# Side-chain swaps in an antibody Fv against a Brevibacillus DUF3349 protein

Target, a DUF3349 domain-containing protein from Brevibacillus: MSEKHASSLKSTYILLDKAFPNGIDERHYFSLLKVLYEHLSDRNLAEVISKVSGKAESIVLNDIYKVAANIVTCEEVPTVIEMLNFCGFSKWIEEE

Starting antibody Fv: VH: EVQLVESGGGLVQPGGSLRLSCAASGYTISSYTTHWVRQAPGKGLEWIGGISADLGKTIFSPKFKGRFTISADTSKNTAYLQMNSLRAEDTAVYYCARTNSSFGLDYWGQGTLVTVSS VL: DIQMTQSPSSLSASVGDRVTITCRASSSISTYFLHWYQQKPGKAPKLLIYSDTKLQSGVPSRFSGSRSGTDFTLTISSLQPEDFATYYCQQAYTLRTFGQGTKVEIK

The two are predicted to dock like this:
């Protein structure tokens, strides 16, 4: 039985709920993965994005690998960072 | 043509308040983020904070938390900086600026001078 | 908070000189979040370079930006009389932080 994920991801769900209250649209999806990849493990990122987007965790994990390998284009990274900053990104980075 | 015009600056006593306006024309303020930047006489640029009317949110440099607030009135195409509990070190030219698609500050107003002096 | 340290604080150069101004970030910044501004006396700042290396419309090609790790460089390949100004970098990765500025004086 895997350990239940601790409340350490709670702040990440709060950040994403503020920035994407209606879910993660396709325009921002890969750019959001690229931004959060710098701050979360692949497993934690796949879990969080799977829950927020409704995509299967295995699909999200594969998309993370595409982003890490620079196979997909992430044109909205500036937009995503600006959105996250308005939603508490700087404090979220400090807290890990 | 895109323009931003600041107004509302002037002389104020320490402890006083001022509200600055940033009137935008040639674009809709809800389509861009708007930021306030100040510059004390002979000093460098200092970012105060910004507003996203689309997200309905503001952000601030930690230095200005609690004393300054930012708002917008989209029907007037205008952003505001409310400054409270003013101090001598708040003496500066205050600029508003708009972001481009990569969130550089591509359009600036002319600035409005705030002087805090007893 | 990411601090930006600019160097030099000021410099003097002749028309035609190559001028280099550096900003160093206190911690890592993702690609595309460093902007450069030019400010002439009595005027508002003007966006010069955005997203580390991209020239703003209307900016002469003698201006360029580059990065290496946490070091960001603004270069003026052949200084002109109209380039007398103060130059600021700004990071916009987490919040926004300006460097302290570099004053360029023309001999």
């Amino acid at each position: 039985m895997s350990e239940k994920h601790a409340s350490s991801l709670k702040s990440t769900y709060i950040l994403l709920d503020k920035a994407f209250p209606n879910g993660i649209d396709e325009r921002h999806y890969f750019s959001l993965l690229k931004v959060l990849y710098e701050h979360l493990s692949d497993r934690n990122l796949a879990e969080v994005i799977s829950k927020v987007s409704g995509k299967a965790e295995s699909i999200v994990l594969n998309d993370i690998y595409k982003v890490a390998a620079n196979i997909v284009t992430c044109e909205e990274v500036p937009t995503v960072i600006e959105m996250l900053n308005f939603c508490g990104f700087s404090k979220w980075i400090e807290e890990e | 043509e895109v323009q931003l015009v600041e107004s509302g600056g002037g002389l104020v006593q320490p402890g006083g308040s001022l509200r600055l306006s940033c009137a935008a024309s040639g674009y809709t303020i809800s389509s861009y983020t708007t930021h306030w930047v100040r510059q004390a006489p002979g000093k460098g640029l200092e970012w105060i904070g910004g507003i996203s009317a689309d997200l309905g949110k503001t952000i601030f440099s930690p230095k200005f938390k609690g004393r300054f607030t930012i708002s917008a009135d989209t029907s007037k195409n205008t952003a505001y900086l409310q400054m409270n509990s003013l101090r001598a070190e708040d003496t500066a030219v205050y600029y508003c600026a708009r972001t481009n698609s990569s969130f550089g500050l591509d359009y600036w107003g002319q600035g409005t001078l705030v002087t805090v002096s007893s | 908070d990411i601090q930006m340290t600019q160097s030099p604080s000021s410099l003097s150069a002749s028309v035609g000189d190559r001028v280099t101004i550096t900003c160093r970030a206190s911690s890592s910044i993702s690609t595309y979040f460093l902007h450069w501004y030019q400010q002439k006396p009595g005027k508002a700042p003007k966006l010069l370079i955005y997203s580390d290396t991209k020239l703003q419309s209307g900016v002469p090609s003698r201006f360029s930006g580059s990065r290496s790790g946490t070091d960001f460089t603004l270069t003026i390949s052949s200084l002109q009389p109209e380039d007398f100004a103060t130059y600021y970098c700004q990071q916009a990765y987490t919040l926004r932080t300006f460097g302290q500025g570099t004053k360029v004086e023309i001999k």

The site is a helical surface of the target. The heavy chain (HC) meets Glu82 and Phe86, while the light chain (LC) covers Ile81, Phe89 and Ser90 and hydrogen bonds to His39 and Asn85. Both chains touch Pro78.

Binder residues are marked HC or LC, and unmarked residues belong to the target. Numbering runs sequentially along each chain, without an antibody numbering scheme. Every structure and outcome here is computed, and none has been tested by experiment. Each design is made from the running best and compared with it.

## HC F103L/LC Y32Q

Mutant HC F103L/LC Y32Q shows enhanced predicted binding to the target. In CDR-H3, HC Phe103 lies against Pro78, Thr79 and Glu82, and the smaller leucine keeps Pro78 and Glu82. In CDR-L1, LC Tyr32 has no stable contact, whereas glutamine grazes Pro78. HC Leu55 also gains contact with Phe86.

Shedding aromatic bulk may let the loops settle around Pro78, but neither swap can be credited alone. Both are carried forward.

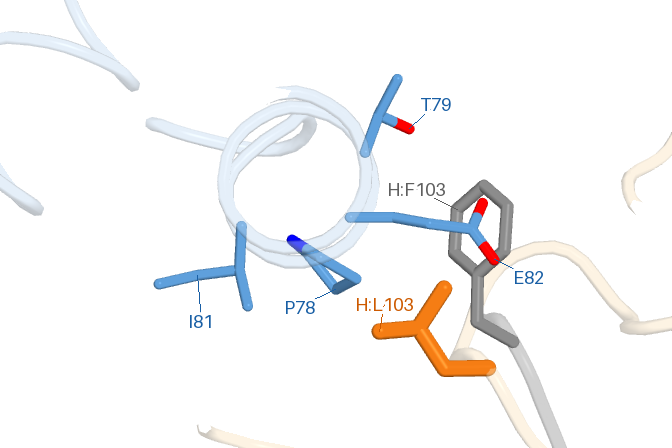
HC F103L beside Pro78, Thr79, Ile81 and Glu82, with the old side chain gray, the new one orange and target residues blue. In every panel, a dashed line is a polar contact in that particular model; the text follows the consensus of the predictions, so the two can differ.

## HC S102K/LC T94R

Our calculations indicate that HC S102K/LC T94R strongly disfavors complex formation. HC Ser102 only brushes Pro78, and lysine there hydrogen bonds to the Glu75 backbone. In CDR-L3, LC Thr94 rests on Phe89 and Ser90, while arginine trades Phe89 for Ile93. LC Tyr93 also loses Phe89, and LC Ser30 loses a hydrogen bond to Glu38.

A long, charged side chain may disturb the packing around Phe89, though the lysine could share the blame. Both swaps are dropped.

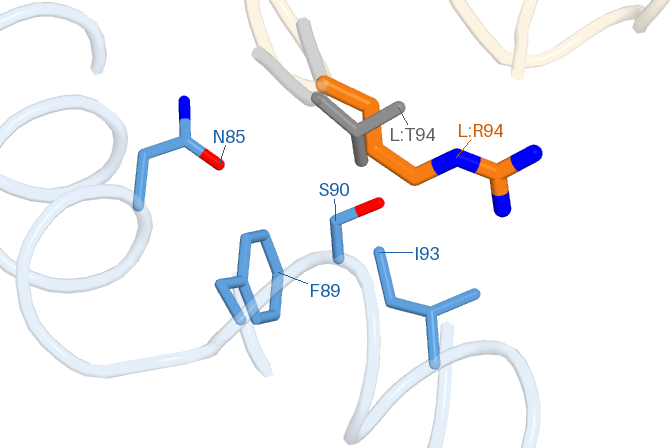
LC T94R with Asn85, Phe89, Ser90 and Ile93.

## LC A92S

Under LC A92S, the predicted affinity hardly moves. Alanine and serine both skim Ile81 and Asn85, so the added hydroxyl seems to find no useful partner. HC Lys57 loses contact with Lys18 at no apparent cost. The running best keeps alanine.

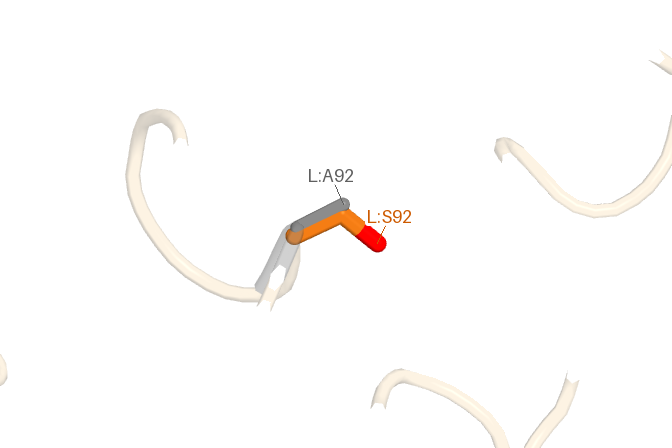
LC A92S, with no target residue near enough to be drawn.

## HC T33K

The complex with the HC T33K variant is predicted to bind much less tightly than the running best. HC Thr33, in CDR-H1, hydrogen bonds to Glu82 and touches both Glu82 and Phe86. Lysine still touches both but loses the hydrogen bond.

Opposite charges alone do not make a salt bridge. Lysine is probably too long to place its amine on a carboxylate this close, and the swap is discarded.

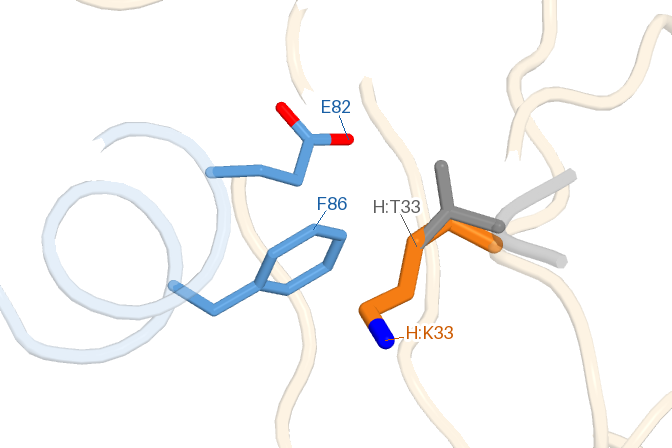
HC T33K with Glu82 and Phe86.

## LC S30G

As a result of LC S30G, predicted affinity holds. Glycine gives up the serine's hydrogen bond to Glu38, and the contact between HC Lys57 and Lys18 also lapses. The Glu38 bond may be worth little because water can satisfy both partners about as well. Serine stays.

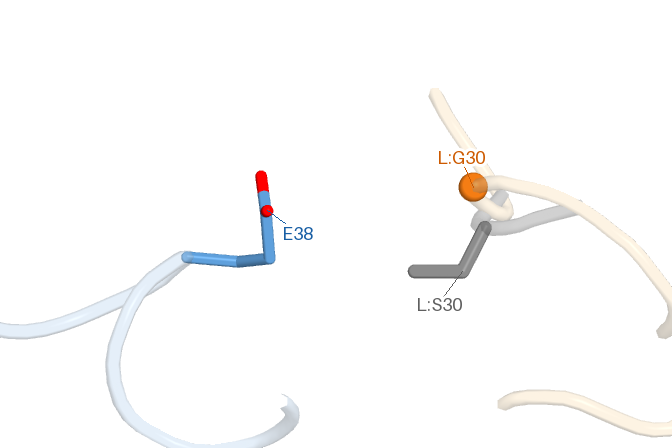
LC S30G with Glu38.

## HC L103W

Against the target, the HC L103W variant is predicted to perform worse than the running best. Tryptophan keeps the leucine's contacts with Pro78 and Glu82, reaches Ile81 and hydrogen bonds to the Pro78 backbone. LC Thr94 also picks up Ile93.

These added contacts do not explain the decline. The large indole may carry a cost in crowding or loop strain, and leucine is retained.

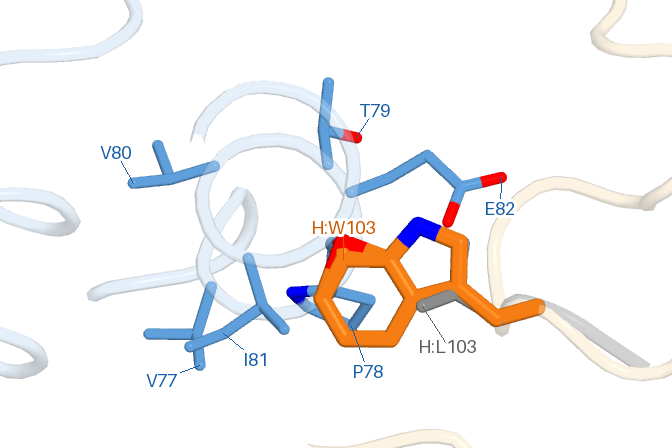
HC L103W beside the target stretch from Val77 to Glu82.

## HC G50F

Mutant HC G50F shows sharply diminished predicted binding. HC Gly50, in CDR-H2, lies just within reach of Phe86. With phenylalanine there, the complex cannot be modelled reliably, so its contacts are unknown. A plausible reading is that glycine leaves room the target needs and a ring fills it. Glycine stays.

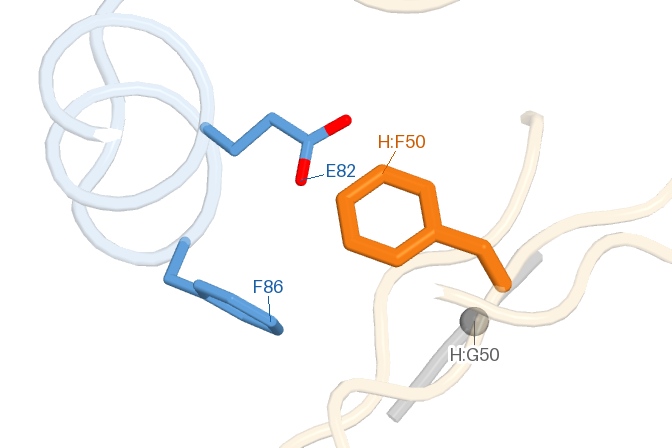
HC G50F with Glu82 and Phe86.

## HC T33S

Our calculations indicate that HC T33S favors complex formation. Serine keeps the hydrogen bond to Glu82 and the contact with Phe86, but no longer presses against Glu82 as threonine does. Elsewhere, LC Arg96 loses its salt bridge to Glu82, and HC Lys57 leaves Lys18.

Taken with the lysine result, this suggests that the position needs a short hydrogen-bond donor, and that removing the methyl eases the fit. This design becomes the running best.

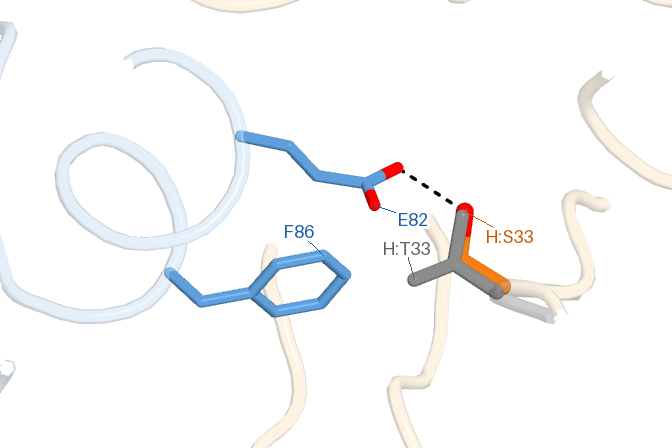
HC T33S with Glu82 and Phe86.

## LC L95V

Under LC L95V, the predicted affinity moves downward. LC Leu95 hydrogen bonds to Asn85 through the backbone and lays its side chain against Ser90. Valine preserves the backbone bond but loses Ser90, presumably because it is one carbon shorter. Leucine is kept.

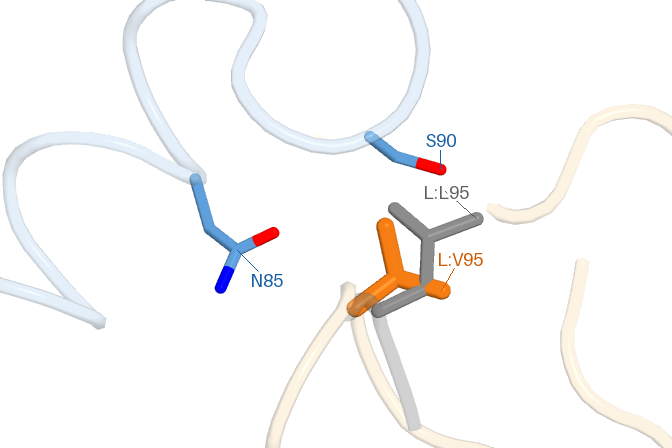
LC L95V with Asn85 and Ser90.

## LC Y93L/L95F

The complex with the LC Y93L/L95F variant is predicted to bind far less tightly than the running best. LC Tyr93 hydrogen bonds to His39 and lies against Ile81 and Phe89, and of these leucine keeps only Ile81. Phenylalanine at LC 95 merely grazes Ser90 and loses the backbone bond to Asn85, although the one from LC 93 survives.

The losses spread, as HC Leu55 leaves Phe86, LC Phe33 leaves Val77 and LC Thr94 leaves Phe89. The LC Arg96 salt bridge to Glu82 returns without rescuing the design. A reshaped CDR-L3 may shift the whole fit, but the effects of the two swaps cannot be separated. Neither is kept.

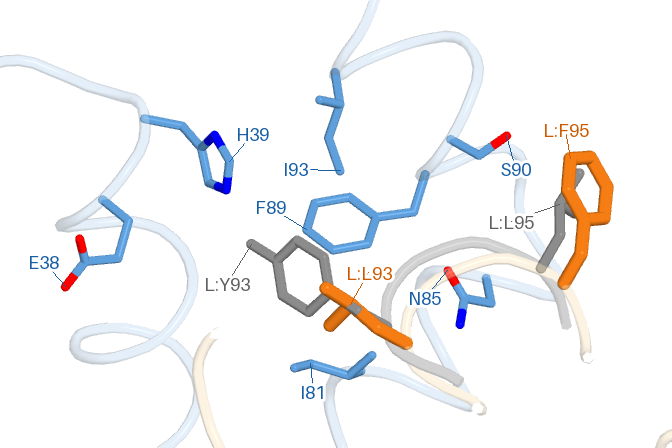
LC Y93L/L95F with His39, Ile81, Asn85, Phe89, Ser90 and their neighbors.

## LC T94V

As a result of LC T94V, predicted affinity increases. Valine has nearly the shape of threonine, with a methyl in place of the hydroxyl. It retains Phe89 and Ser90 and adds Ile93.

This largely nonpolar patch seems to suit a compact hydrocarbon side chain. Arginine also reaches Ile93 in the earlier paired design, but it carries a charge and gives up Phe89. Valine joins the running best.

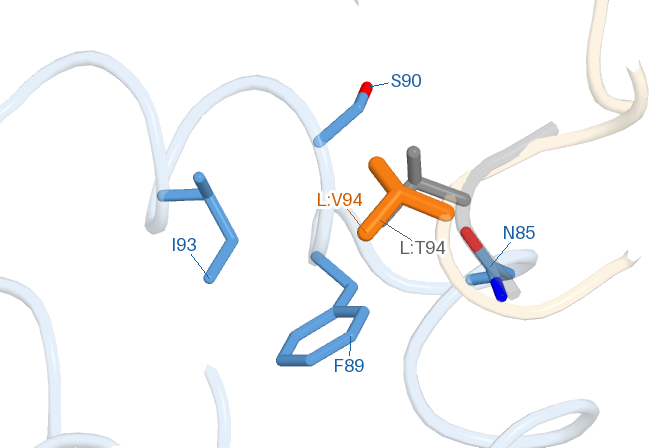
LC T94V with Asn85, Phe89, Ser90 and Ile93.

## HC I51P

Against the target, the HC I51P variant is predicted to perform far worse than the running best. HC Ile51 makes only glancing contact with Phe86, and proline makes no lasting contact. LC Asp1 gains a backbone hydrogen bond to Glu94.

So faint a lost contact hardly accounts for the drop. Proline lacks an amide hydrogen and restricts the backbone, so it may distort the base of CDR-H2. The swap is dropped.

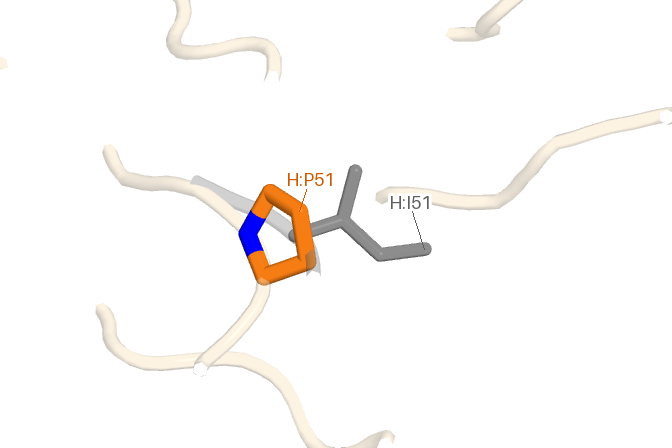
HC I51P, with the old binder laid onto the new pose and no target residue close enough to be drawn.

## HC L55A/LC Y93L

Mutant HC L55A/LC Y93L shows greatly diminished predicted binding. HC Leu55 covers Met83 and Phe86, and alanine reaches neither. Leucine at LC 93 again keeps Ile81 and the backbone bond to Asn85 while losing His39 and Phe89. LC Val94 loses Phe89 too, and the LC Arg96 salt bridge to Glu82 reappears.

Both chains give up hydrophobic packing, which probably explains the decline, though the share of each is unknown. The running best is unchanged.

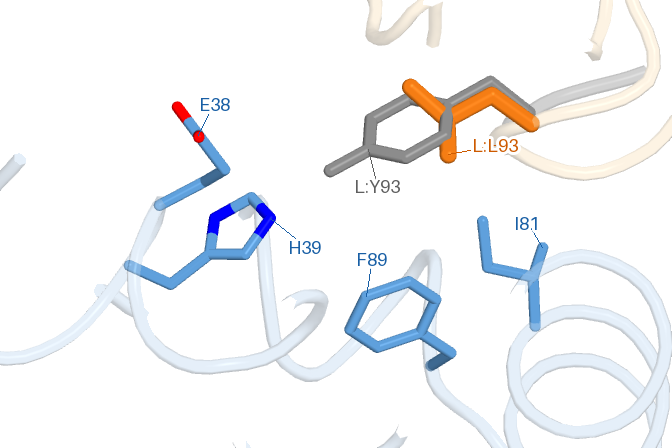
LC Y93L with Glu38, His39, Ile81 and Phe89.

## HC S52V

Our calculations indicate that HC S52V disfavors complex formation. Valine touches Phe86 just as serine does, but nearby HC Leu55 loses both Met83 and Phe86. The branched side chain may displace the tip of CDR-H2, or the serine hydroxyl may help hold the loop in shape. Serine stays.

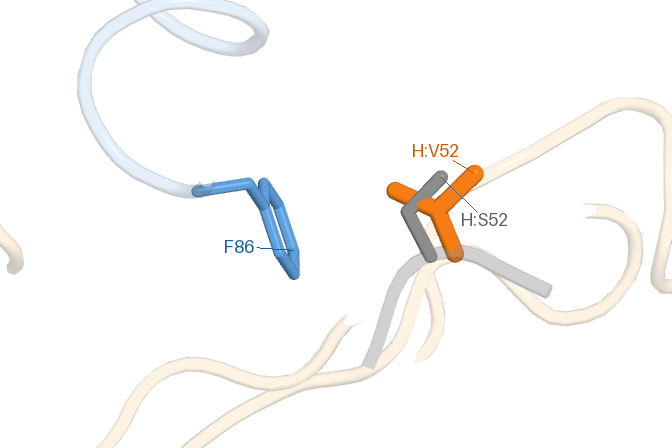
HC S52V with Phe86.

## LC Y93D/L95D

Under LC Y93D/L95D, the predicted affinity moves steeply downward. The original tyrosine and leucine together engage His39, Ile81, Asn85, Phe89 and Ser90. With aspartates in their place, no trustworthy arrangement of the complex emerges.

The pair removes nonpolar surface and adds negative charge near a site already bearing Glu38, Glu82 and Glu94. Either effect could be responsible, and both swaps are discarded.

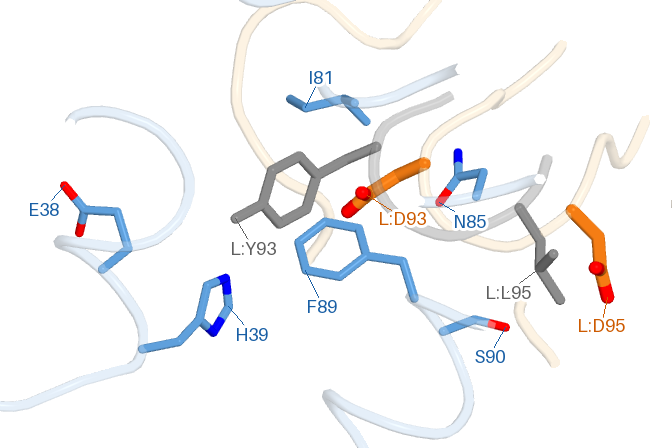
LC Y93D/L95D with Glu38, His39, Ile81, Asn85, Phe89 and Ser90.

## HC I51N

The complex with the HC I51N variant is predicted to bind about as tightly as the running best. Asparagine brushes Phe86 as lightly as isoleucine does. Tolerance of a polar side chain supports the idea that proline's problem lies in the backbone. Isoleucine is retained.

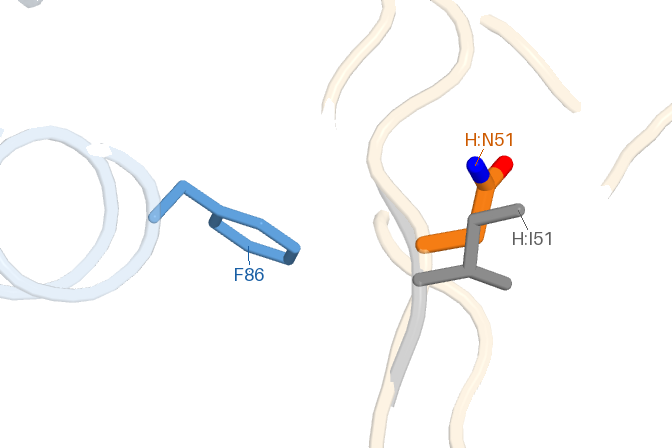
HC I51N with Phe86.

## HC I51L

As a result of HC I51L, predicted affinity is essentially unchanged. Leucine makes the same marginal contact with Phe86. With isoleucine, asparagine and leucine all comparable, this side chain appears to contribute little to recognition. The swap is not adopted.

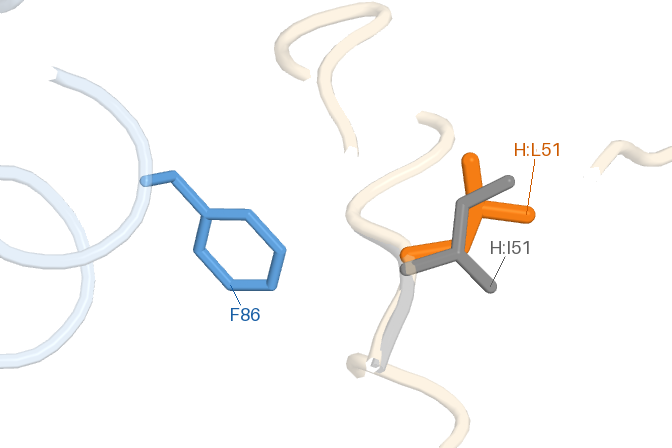
HC I51L with Phe86.

## LC Y93F

Against the target, the LC Y93F variant is predicted to perform worse than the running best. Phenylalanine keeps Ile81, Phe89 and the backbone bond to Asn85, losing only the hydrogen bond to His39.

This swap isolates the tyrosine hydroxyl and suggests that its bond matters. The larger declines with leucine or aspartate here are consistent with a role for the ring too, but those designs all carry a second swap. Tyrosine stays.

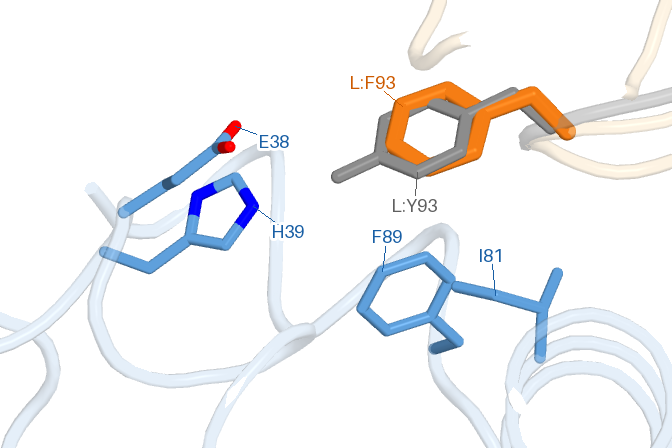
LC Y93F with Glu38, His39, Ile81 and Phe89.

## The resulting binder

The best design overall carries HC T33S/F103L and LC Y32Q/T94V. It is predicted to bind far better than the starting Fv, and its interface is modelled with confidence.

Final sequence: VH: EVQLVESGGGLVQPGGSLRLSCAASGYTISSYSTHWVRQAPGKGLEWIGGISADLGKTIFSPKFKGRFTISADTSKNTAYLQMNSLRAEDTAVYYCARTNSSLGLDYWGQGTLVTVSS VL: DIQMTQSPSSLSASVGDRVTITCRASSSISTQFLHWYQQKPGKAPKLLIYSDTKLQSGVPSRFSGSRSGTDFTLTISSLQPEDFATYYCQQAYVLRTFGQGTKVEIK

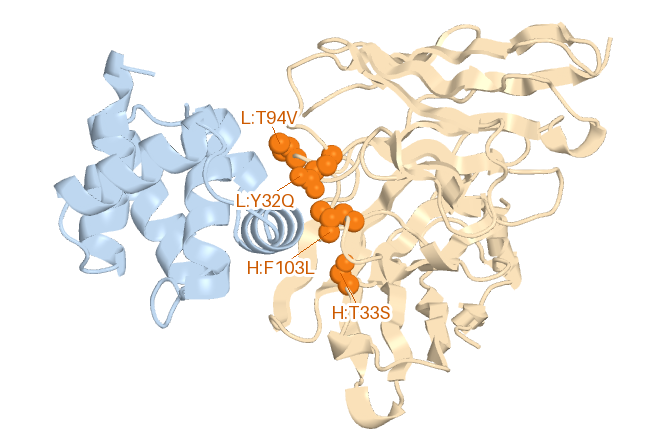
The whole final complex, with the target pale blue, the binder pale orange and the side chains that differ from the start as orange spheres.

## What this target wants from a binder

On the light chain, the predictions favor a CDR-L3 fitted closely to the surface around Phe89. LC 93 is best as tyrosine, with its ring against Ile81 and Phe89 and its hydroxyl bonded to His39. LC 94 suits a compact nonpolar valine, and LC 95 a leucine long enough to reach Ser90. The backbone at LC 93 and LC 95 bonds to Asn85.

On the heavy chain, they favor small residues around Glu82 and Phe86: serine at HC 33 to bond with Glu82, glycine at HC 50 and serine at HC 52. HC Leu55 covers Met83 and Phe86, with HC Lys57 and HC Ile59 also flanking Phe86. Around Pro78, they favor HC Leu103 and LC Gln32, introduced as a pair, alongside the original LC Phe33.

The predictions argue against bulky rings at HC 50 and HC 103, branching at HC 52, lysine at HC 33 and proline at HC 51. Every design that adds charge to CDR-L3 also fares much worse, though each involves paired swaps. LC 30, LC 92 and, proline aside, HC 51 tolerate the changes tried, and the LC Arg96 salt bridge appears dispensable. Overall, the predictions favor snug nonpolar packing and well-placed hydroxyls over added bulk or charge.